# A minibinder on the edge of a pentapeptide repeat protein

The surface covered by this minibinder was a short β-strand and its flanking loops, near the N-terminus of a pentapeptide repeat-containing protein from Flavobacterium. It offered exposed backbone for hydrogen bonding, with aromatic and aliphatic side chains alongside.

Target sequence: MTDQVIYNFNFTNCLLDYTKFYALKLKQIQFTGCSLVAADFMQTDLTEALFDNCDLRRTVFIQTNLTKADFTTSFNYAFDPEANKIKKAKFSLEGLPGLLSKYNIIIK

Starting binder, 63 residues: MDELTVSAKEDLDKGKIFFTAETDDGDKVEFTEDYNPEKEPKIDPLDMYELAKKEMEKYLEKQ

The two are predicted to dock like this:
Amino acid sequence: MTDQVIYNFNFTNCLLDYTKFYALKLKQIQFTGCSLVAADFMQTDLTEALFDNCDLRRTVFIQTNLTKADFTTSFNYAFDPEANKIKKAKFSLEGLPGLLSKYNIIIK
Amino acid sequence: MDELTVSAKEDLDKGKIFFTAETDDGDKVEFTEDYNPEKEPKIDPLDMYELAKKEMEKYLEKQ
Repeated sequence: MTDQVIYNFNFTNCLLDYTKFYALKLKQIQFTGCSLVAADFMQTDLTEALFDNCDLRRTVFIQTNLTKADFTTSFNYAFDPEANKIKKAKFSLEGLPGLLSKYNIIIK
Repeated sequence: MDELTVSAKEDLDKGKIFFTAETDDGDKVEFTEDYNPEKEPKIDPLDMYELAKKEMEKYLEKQ
């Protein structure tokens, strides 16, 4: 594992399904129009990351620093807020049910 | 060169990923790599970044 902090790493229109970002320090990374289906961000520092119009179906966020990360325009995400650092992270109202998936509730 | 902005854009029709790397001083390099998202293993994001860094270093050595 590297201690290197990477800033301003941007991906546009990339198919990144199943990509392993595990344990990287990727501050201010931007994903625009990307597919990140089942990508792995376990133990990743994503402080101030932008997920703009990204498909986050089954994307793994566990022990992830999402401080000030922006999910407002992205979709299909589901993760446990208590397993991550989400202070000041941004979500759309439509996306909020994804933060409750661990409770197995019914939302209509 | 403490802050390097690296941008990647996929060209799905050509099986390539297009990289741009830029320094805070305005130096810019562009290069492409073959990219097959169906191939395993998937490309390592750290290797992408290190490649962009090496390409910028080569450019700066020629200035």

The binder's first strand paired with the target through backbone hydrogen bonds: V6 with target N8 and N10, A8 with target N10 and T12, and E10 with target T12. Binder loop residues Y35 and P37 met target L15. From the binder's helix, P45, M48 and Y49 covered a patch that included target I6, F9, F11 and F21.

All structures and outcomes here were computed from models of the interface, and none was measured. Each variant carried replacements in the binder and was compared with the running best, initially the starting design.

## 1. V6I+E50Y

V6I+E50Y was predicted to bind much more weakly. In the binder's first strand, I6 kept valine's backbone bonds and its contact with target F9, while Y50 in the helix only grazed the target's N-terminus. Elsewhere, binder E10 lost its backbone pairing with target T12, and binder Y49 left target F9. The larger isoleucine may have disturbed the fit, although Y50 could also have contributed.

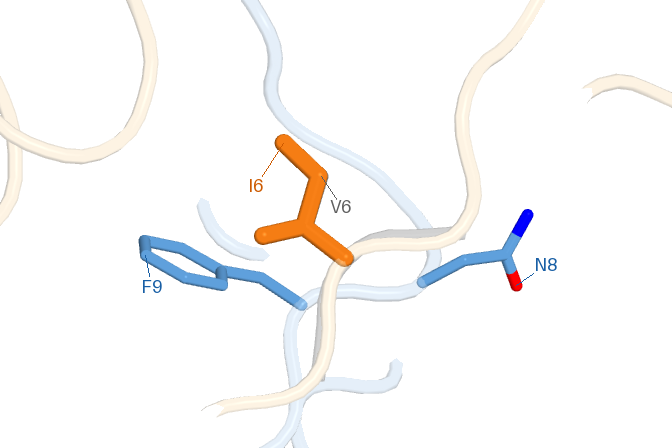
V6I beside target N8 and F9, with the old side chain in gray, the new one in orange and target residues in blue. Only one of the repeated predictions is pictured each time, with dashes for its possible hydrogen bonds; the text goes by what most predictions agree on, which may be fewer bonds.

## 2. V6L+S7Q

Computed binding fell steeply with V6L+S7Q. Binder V6 had rested against target F9, and S7 had hydrogen-bonded to target N10. The variant could not be placed reliably on the target, so its contacts were unknown. Leucine lacks the β-branching that suits valine to a strand, which may have mattered.

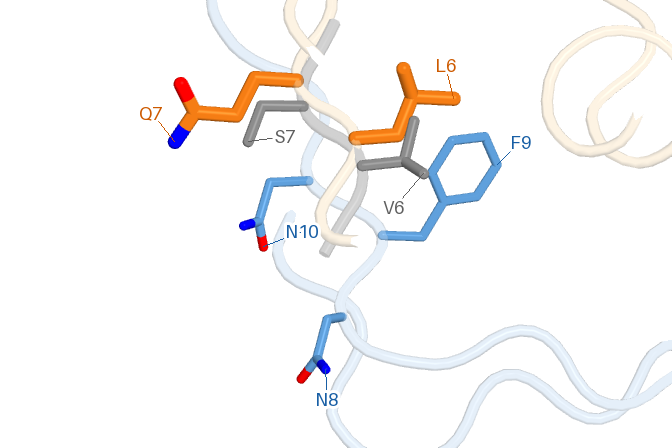
V6L and S7Q near target N8, F9 and N10.

## 3. E3D+K42T

E3D+K42T was predicted to bind more weakly. Both positions lay in binder loops. E3 had brushed target Y7 and N8, and the shorter D3 reached only N8. T42 settled against target Y18 and T19, which lysine had only skimmed. These contacts did not explain the decline.

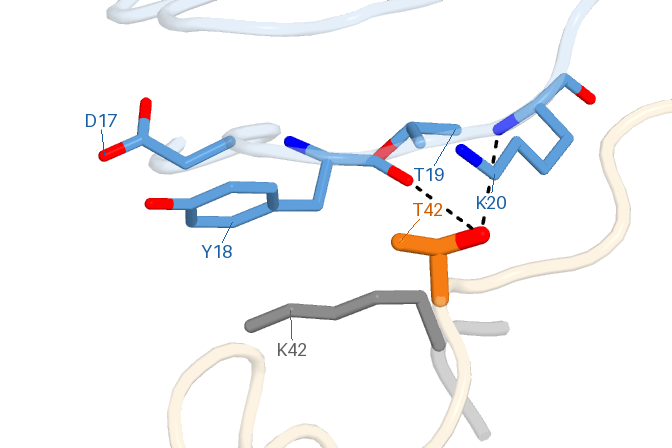
K42T beside target D17, Y18, T19 and K20.

## 4. E10K+Y35A

With E10K+Y35A, computed binding went far down, and the model gave no trustworthy arrangement of the complex. Binder E10 had paired with target T12 and lain against target C14, and both E10 and Y35 had hydrogen-bonded to the backbone of target L15. Reversing one side chain's charge while truncating the other plausibly undid this end of the interface.

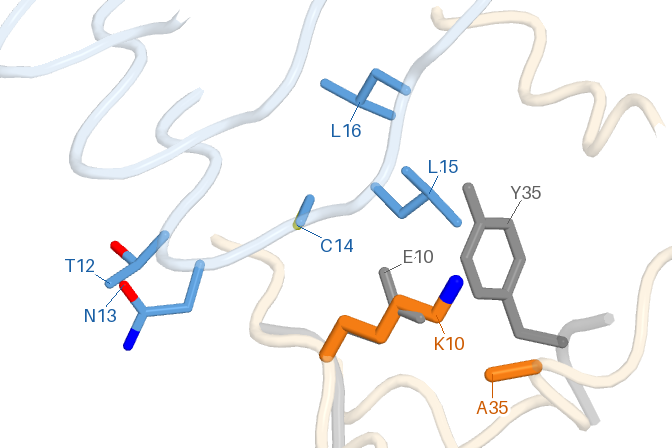
E10K and Y35A near the target segment from T12 to L16.

## 5. E10Q+T32I

E10Q+T32I was predicted to bind more tightly and became the running best. Binder Q10 preserved glutamate's contacts with target T12, C14 and L15. Position 32, in the binder's third strand, had no lasting target contact before or after, and binder Y35 lost its bond to target L15.

A neutral amide may be easier than a carboxylate to bury against backbone, and isoleucine may have steadied the binder's sheet. Neither replacement was tested alone.

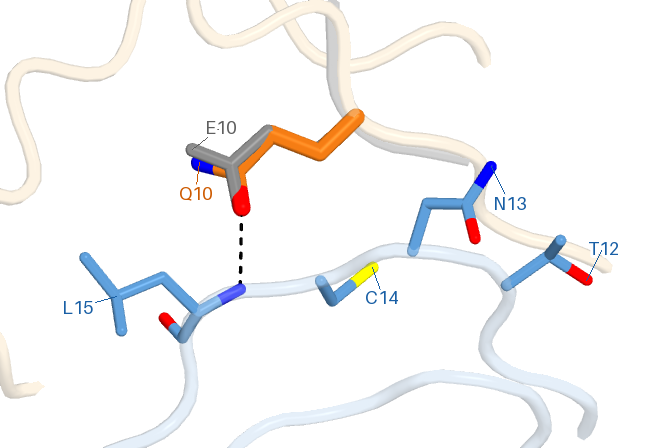
E10Q beside target T12, N13, C14 and L15.

## 6. A8W+Y49W

Computed binding went down with A8W+Y49W. Binder W8 retained the strand pairing and touched target F9 as well as F11. In the helix, W49 kept target F9 but exchanged I6 for Y7 and N8. Binder L46 gained target Y7 and L24, while binder S7 lost its bond to target N10. The bulky rings may have rearranged the packing at a cost that outweighed the added contact.

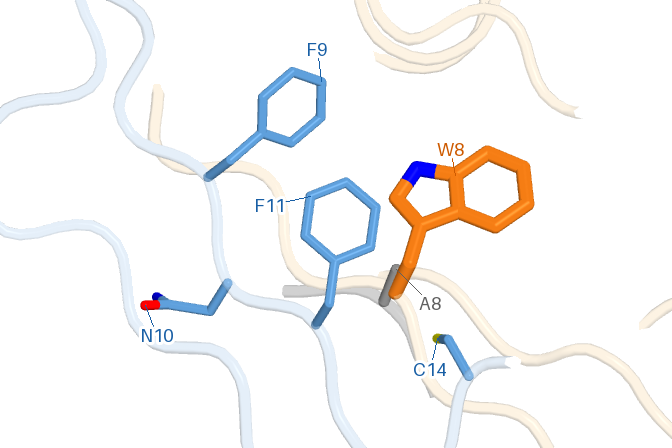
A8W among target F9, N10, F11 and C14.

## 7. E3D+K42M

E3D+K42M left computed binding essentially unchanged, and the running best was retained. Binder D3 gave up a faint contact with target Y7. M42 lay against target D17 and Y18, where lysine had made no lasting contact in this background. The binder's helix gained contacts through P45 and L46, but its Y49 left target I6, so gains and losses may have cancelled.

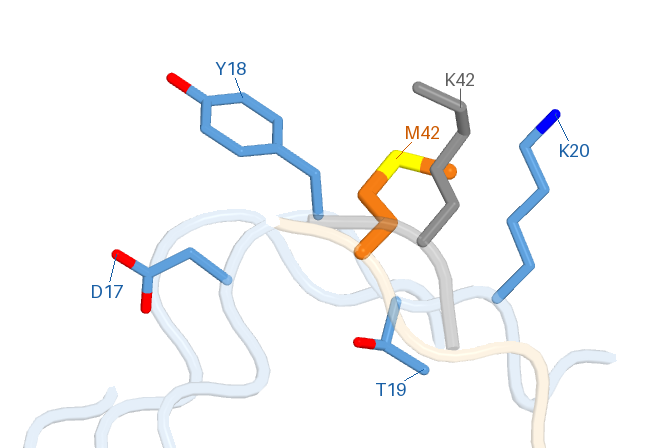
K42M beside target D17, Y18, T19 and K20.

## 8. S7T+L12K

Computed binding went up with S7T+L12K, which became the running best while keeping Q10 and I32. Binder T7 nestled against target N10 in place of serine's hydrogen bond. In the following loop, K12 lay against target N13, whereas leucine had touched target L15. Binder Y35 recovered its bond to the L15 backbone, and binder K42 gained one to the backbone of target D17.

Threonine's preference for strands and lysine's tolerance of solvent could both have helped seat the binder, but their contributions were not separated.

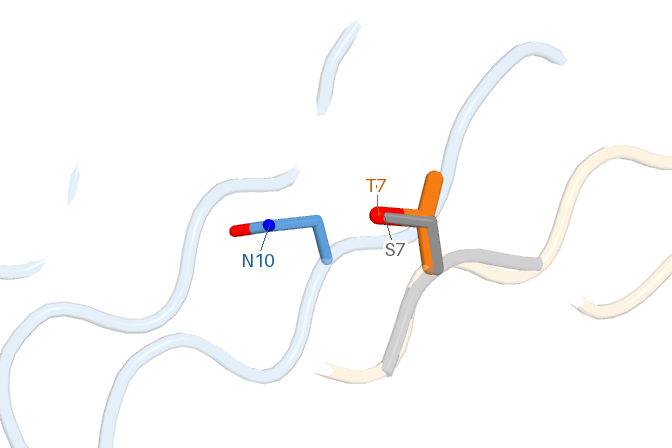
S7T beside target N10.

## 9. P37V+E38K

P37V+E38K was predicted to bind more weakly. Both original loop residues had leaned on target L15. V37 still did, but K38 did not, and binder Q10 lost a backbone hydrogen bond that the running best made to target N13. Removing proline's constraint or reversing the neighbouring charge may have loosened the loop.

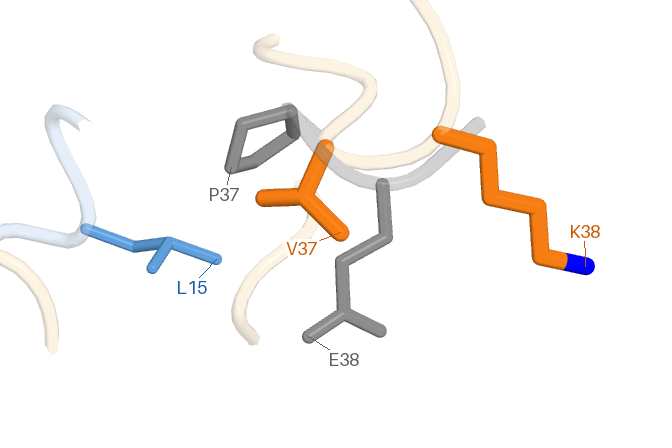
P37V and E38K near target L15.

## 10. T5M+N36D

T5M+N36D lowered computed binding. At the start of the binder's first strand, M5 touched target N8 as threonine had. Loop position 36 stayed clear of the target, yet nearby binder E38 lost target L15. The cause may have been indirect, through the loss of a β-branched strand residue or the added charge in the loop.

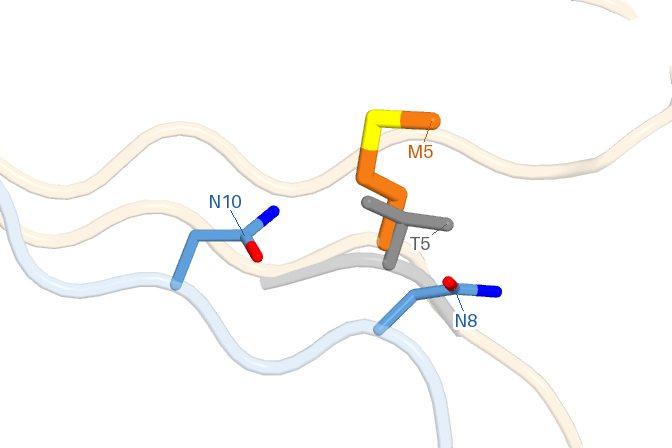
T5M near target N8 and N10.

## 11. T5M+E40P

Computed binding dropped sharply with T5M+E40P. Binder M5 again met target N8, and loop position 40 made no persistent target contact as either residue. However, binder Q10, E38 and K42 lost their links to target N13, L15 and D17, respectively. Since T5M was shared with the previous variant, the deeper fall suggested that proline at 40 was more disruptive than aspartate at 36, perhaps by reshaping the loop.

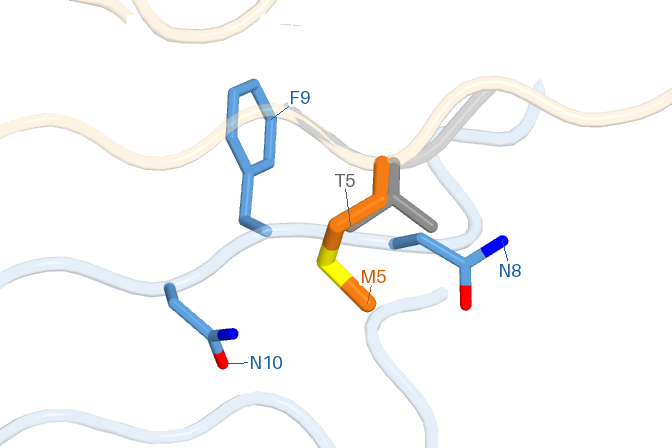
T5M near target N8, F9 and N10.

## 12. V6N+Q10V

V6N+Q10V was predicted to bind far more weakly, with the binder's placement left uncertain. Both ends of its pairing strand had changed. Asparagine put a polar group where valine had met target F9, and valine lacked the reach and amide that glutamine had brought to the target loop from N13 to L15. Either mismatch could have contributed.

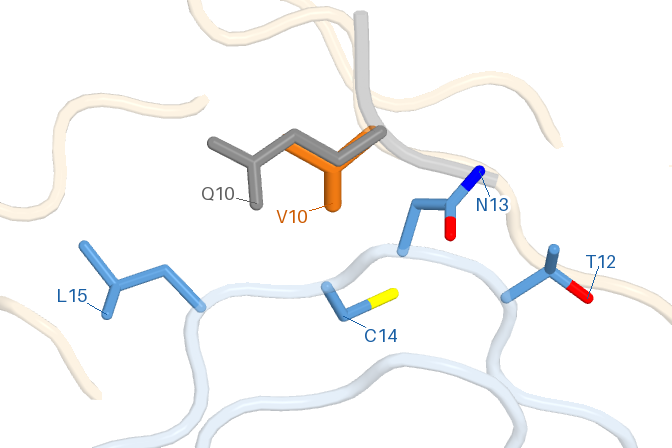
Q10V near target T12, N13, C14 and L15.

## 13. Y35M+K53Y

Y35M+K53Y brought a large fall in computed binding. Binder M35, lacking tyrosine's hydroxyl, lost the bond to target L15, and Y53 in the helix lost lysine's faint contact with target Q4. Binder Q10, E38 and K42 also lost their links to target N13, L15 and D17, although binder L46 and Y49 gained target Y7. Variant 5 had improved without the Y35 bond, so the ring's support of the loop may have mattered more than that bond.

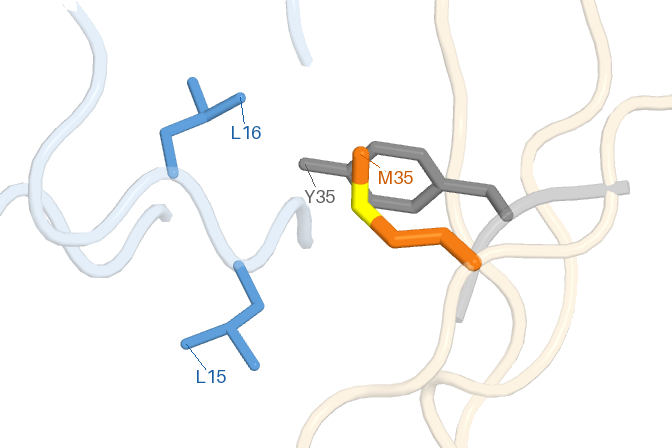
Y35M near target L15 and L16.

## 14. A8P+P45F

A8P+P45F was predicted to bind more weakly. Binder P8 touched target F9 and F11 but lost the backbone pairing with target N10, as expected of a residue without an amide hydrogen. In the helix, F45 kept target F21 and traded T19 and K20 for F9, F11 and L24. Binder L46 and Y49 gained target Y7, while binder M48 left target F11 and Y49 left target I6. The new aromatic packing apparently did not offset the losses.

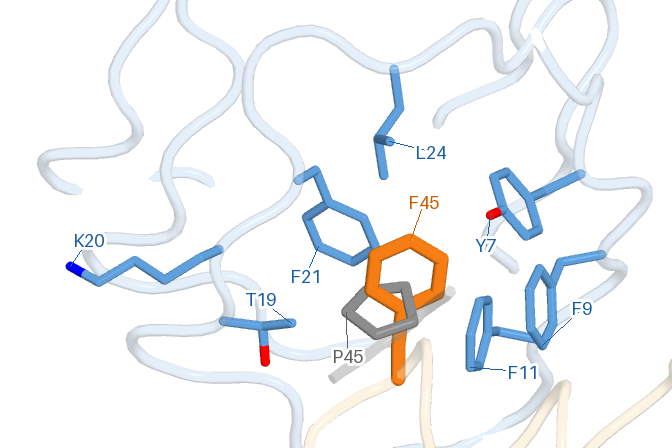
P45F among target residues including F9, F11, F21 and L24.

## 15. L4Q+E38Q

With L4Q+E38Q, computed binding went down a long way. Binder position 4, just before the first strand, only skimmed target Y7 and N8 as either residue. Q38 lost glutamate's contact with target L15, and binder K42 lost its bond to target D17. These changes hardly explained so large a fall, and an effect on the binder's own fold was possible.

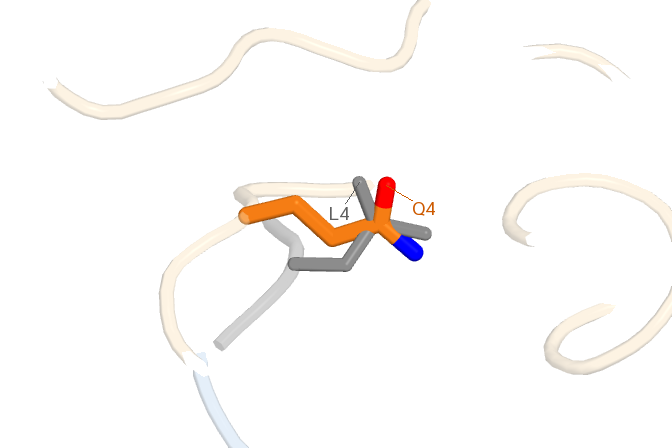
L4Q, with no target residue close enough to be drawn.

## 16. E3K+V6Y

E3K+V6Y was predicted to bind much more weakly. In the running best, binder E3 had rested against target Y7, whereas K3 merely brushed target N8. Binder Y6 kept the backbone pairing and the contact with target F9. The charge reversal or an awkward fit of the ring may have been responsible, but the contacts did not settle which.

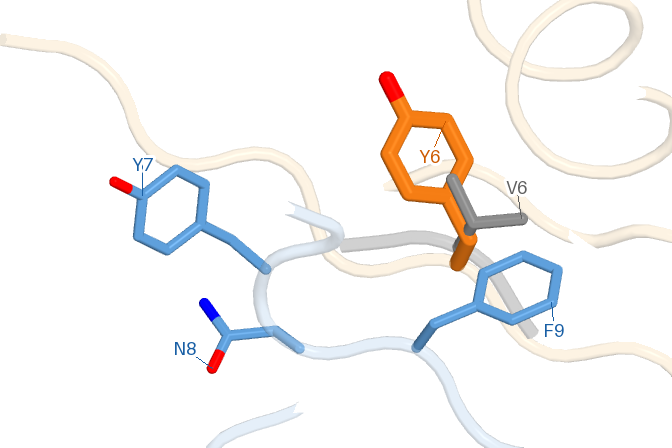
V6Y beside target Y7, N8 and F9.

## 17. V6L+I17V

Computed binding declined with V6L+I17V. Binder L6 held valine's contacts, while V17 in the second strand lost a slight contact with target C14. The binder shifted on the target: its I43 gained target C14 and L16 and its P45 gained target F9, but Y35, P37 and E38 all left target L15. Leucine was thus compatible with strand pairing, though the shift appeared to cost the grip on L15.

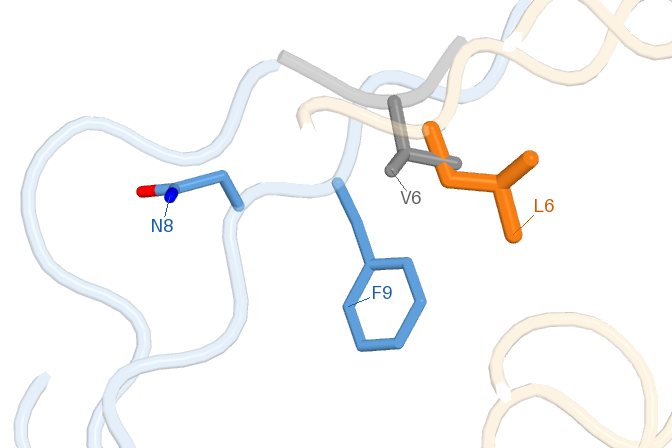
V6L beside target N8 and F9.

## The resulting design and the target's preferences

The overall best was variant 8, carrying S7T+E10Q+L12K+T32I. It was predicted to bind much more tightly than the starting design, and its interface was modelled with confidence.

Final binder: MDELTVTAKQDKDKGKIFFTAETDDGDKVEFIEDYNPEKEPKIDPLDMYELAKKEMEKYLEKQ

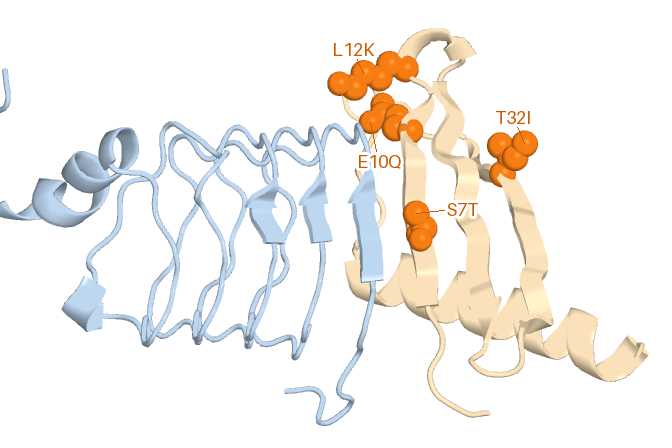
The final complex, with the target in pale blue, the binder in pale orange and side chains differing from the start as orange spheres.

The predictions favored an unbroken binder strand paired with target N8, N10 and T12. It carried a compact valine at 6 against target F9, a small alanine at 8 against target F11, β-branched threonines at 5 and 7, and a neutral, hydrogen-bonding glutamine at 10 beside target C14 and L15. Lysine at 12, next to target N13, and isoleucine at 32, away from the interface, completed the favored set.

Around that strand, the models favored keeping binder Y35, P37 and E38 gathered at target L15, with K42 bonded to the backbone of target D17. Binder P45, M48 and Y49 supplied nonpolar cover for target F21, F11, F9 and I6.

The predictions disfavored variants with larger or polar residues at binder position 6, tryptophan or proline at 8, lysine or valine at 10, bulkier rings at 45 or 49, or changes in the loop from 35 to 40. Because replacements came in pairs, these preferences were inferences about individual positions. Overall, preserving the strand pairing and the loop around target L15 served computed binding better than adding hydrophobic bulk.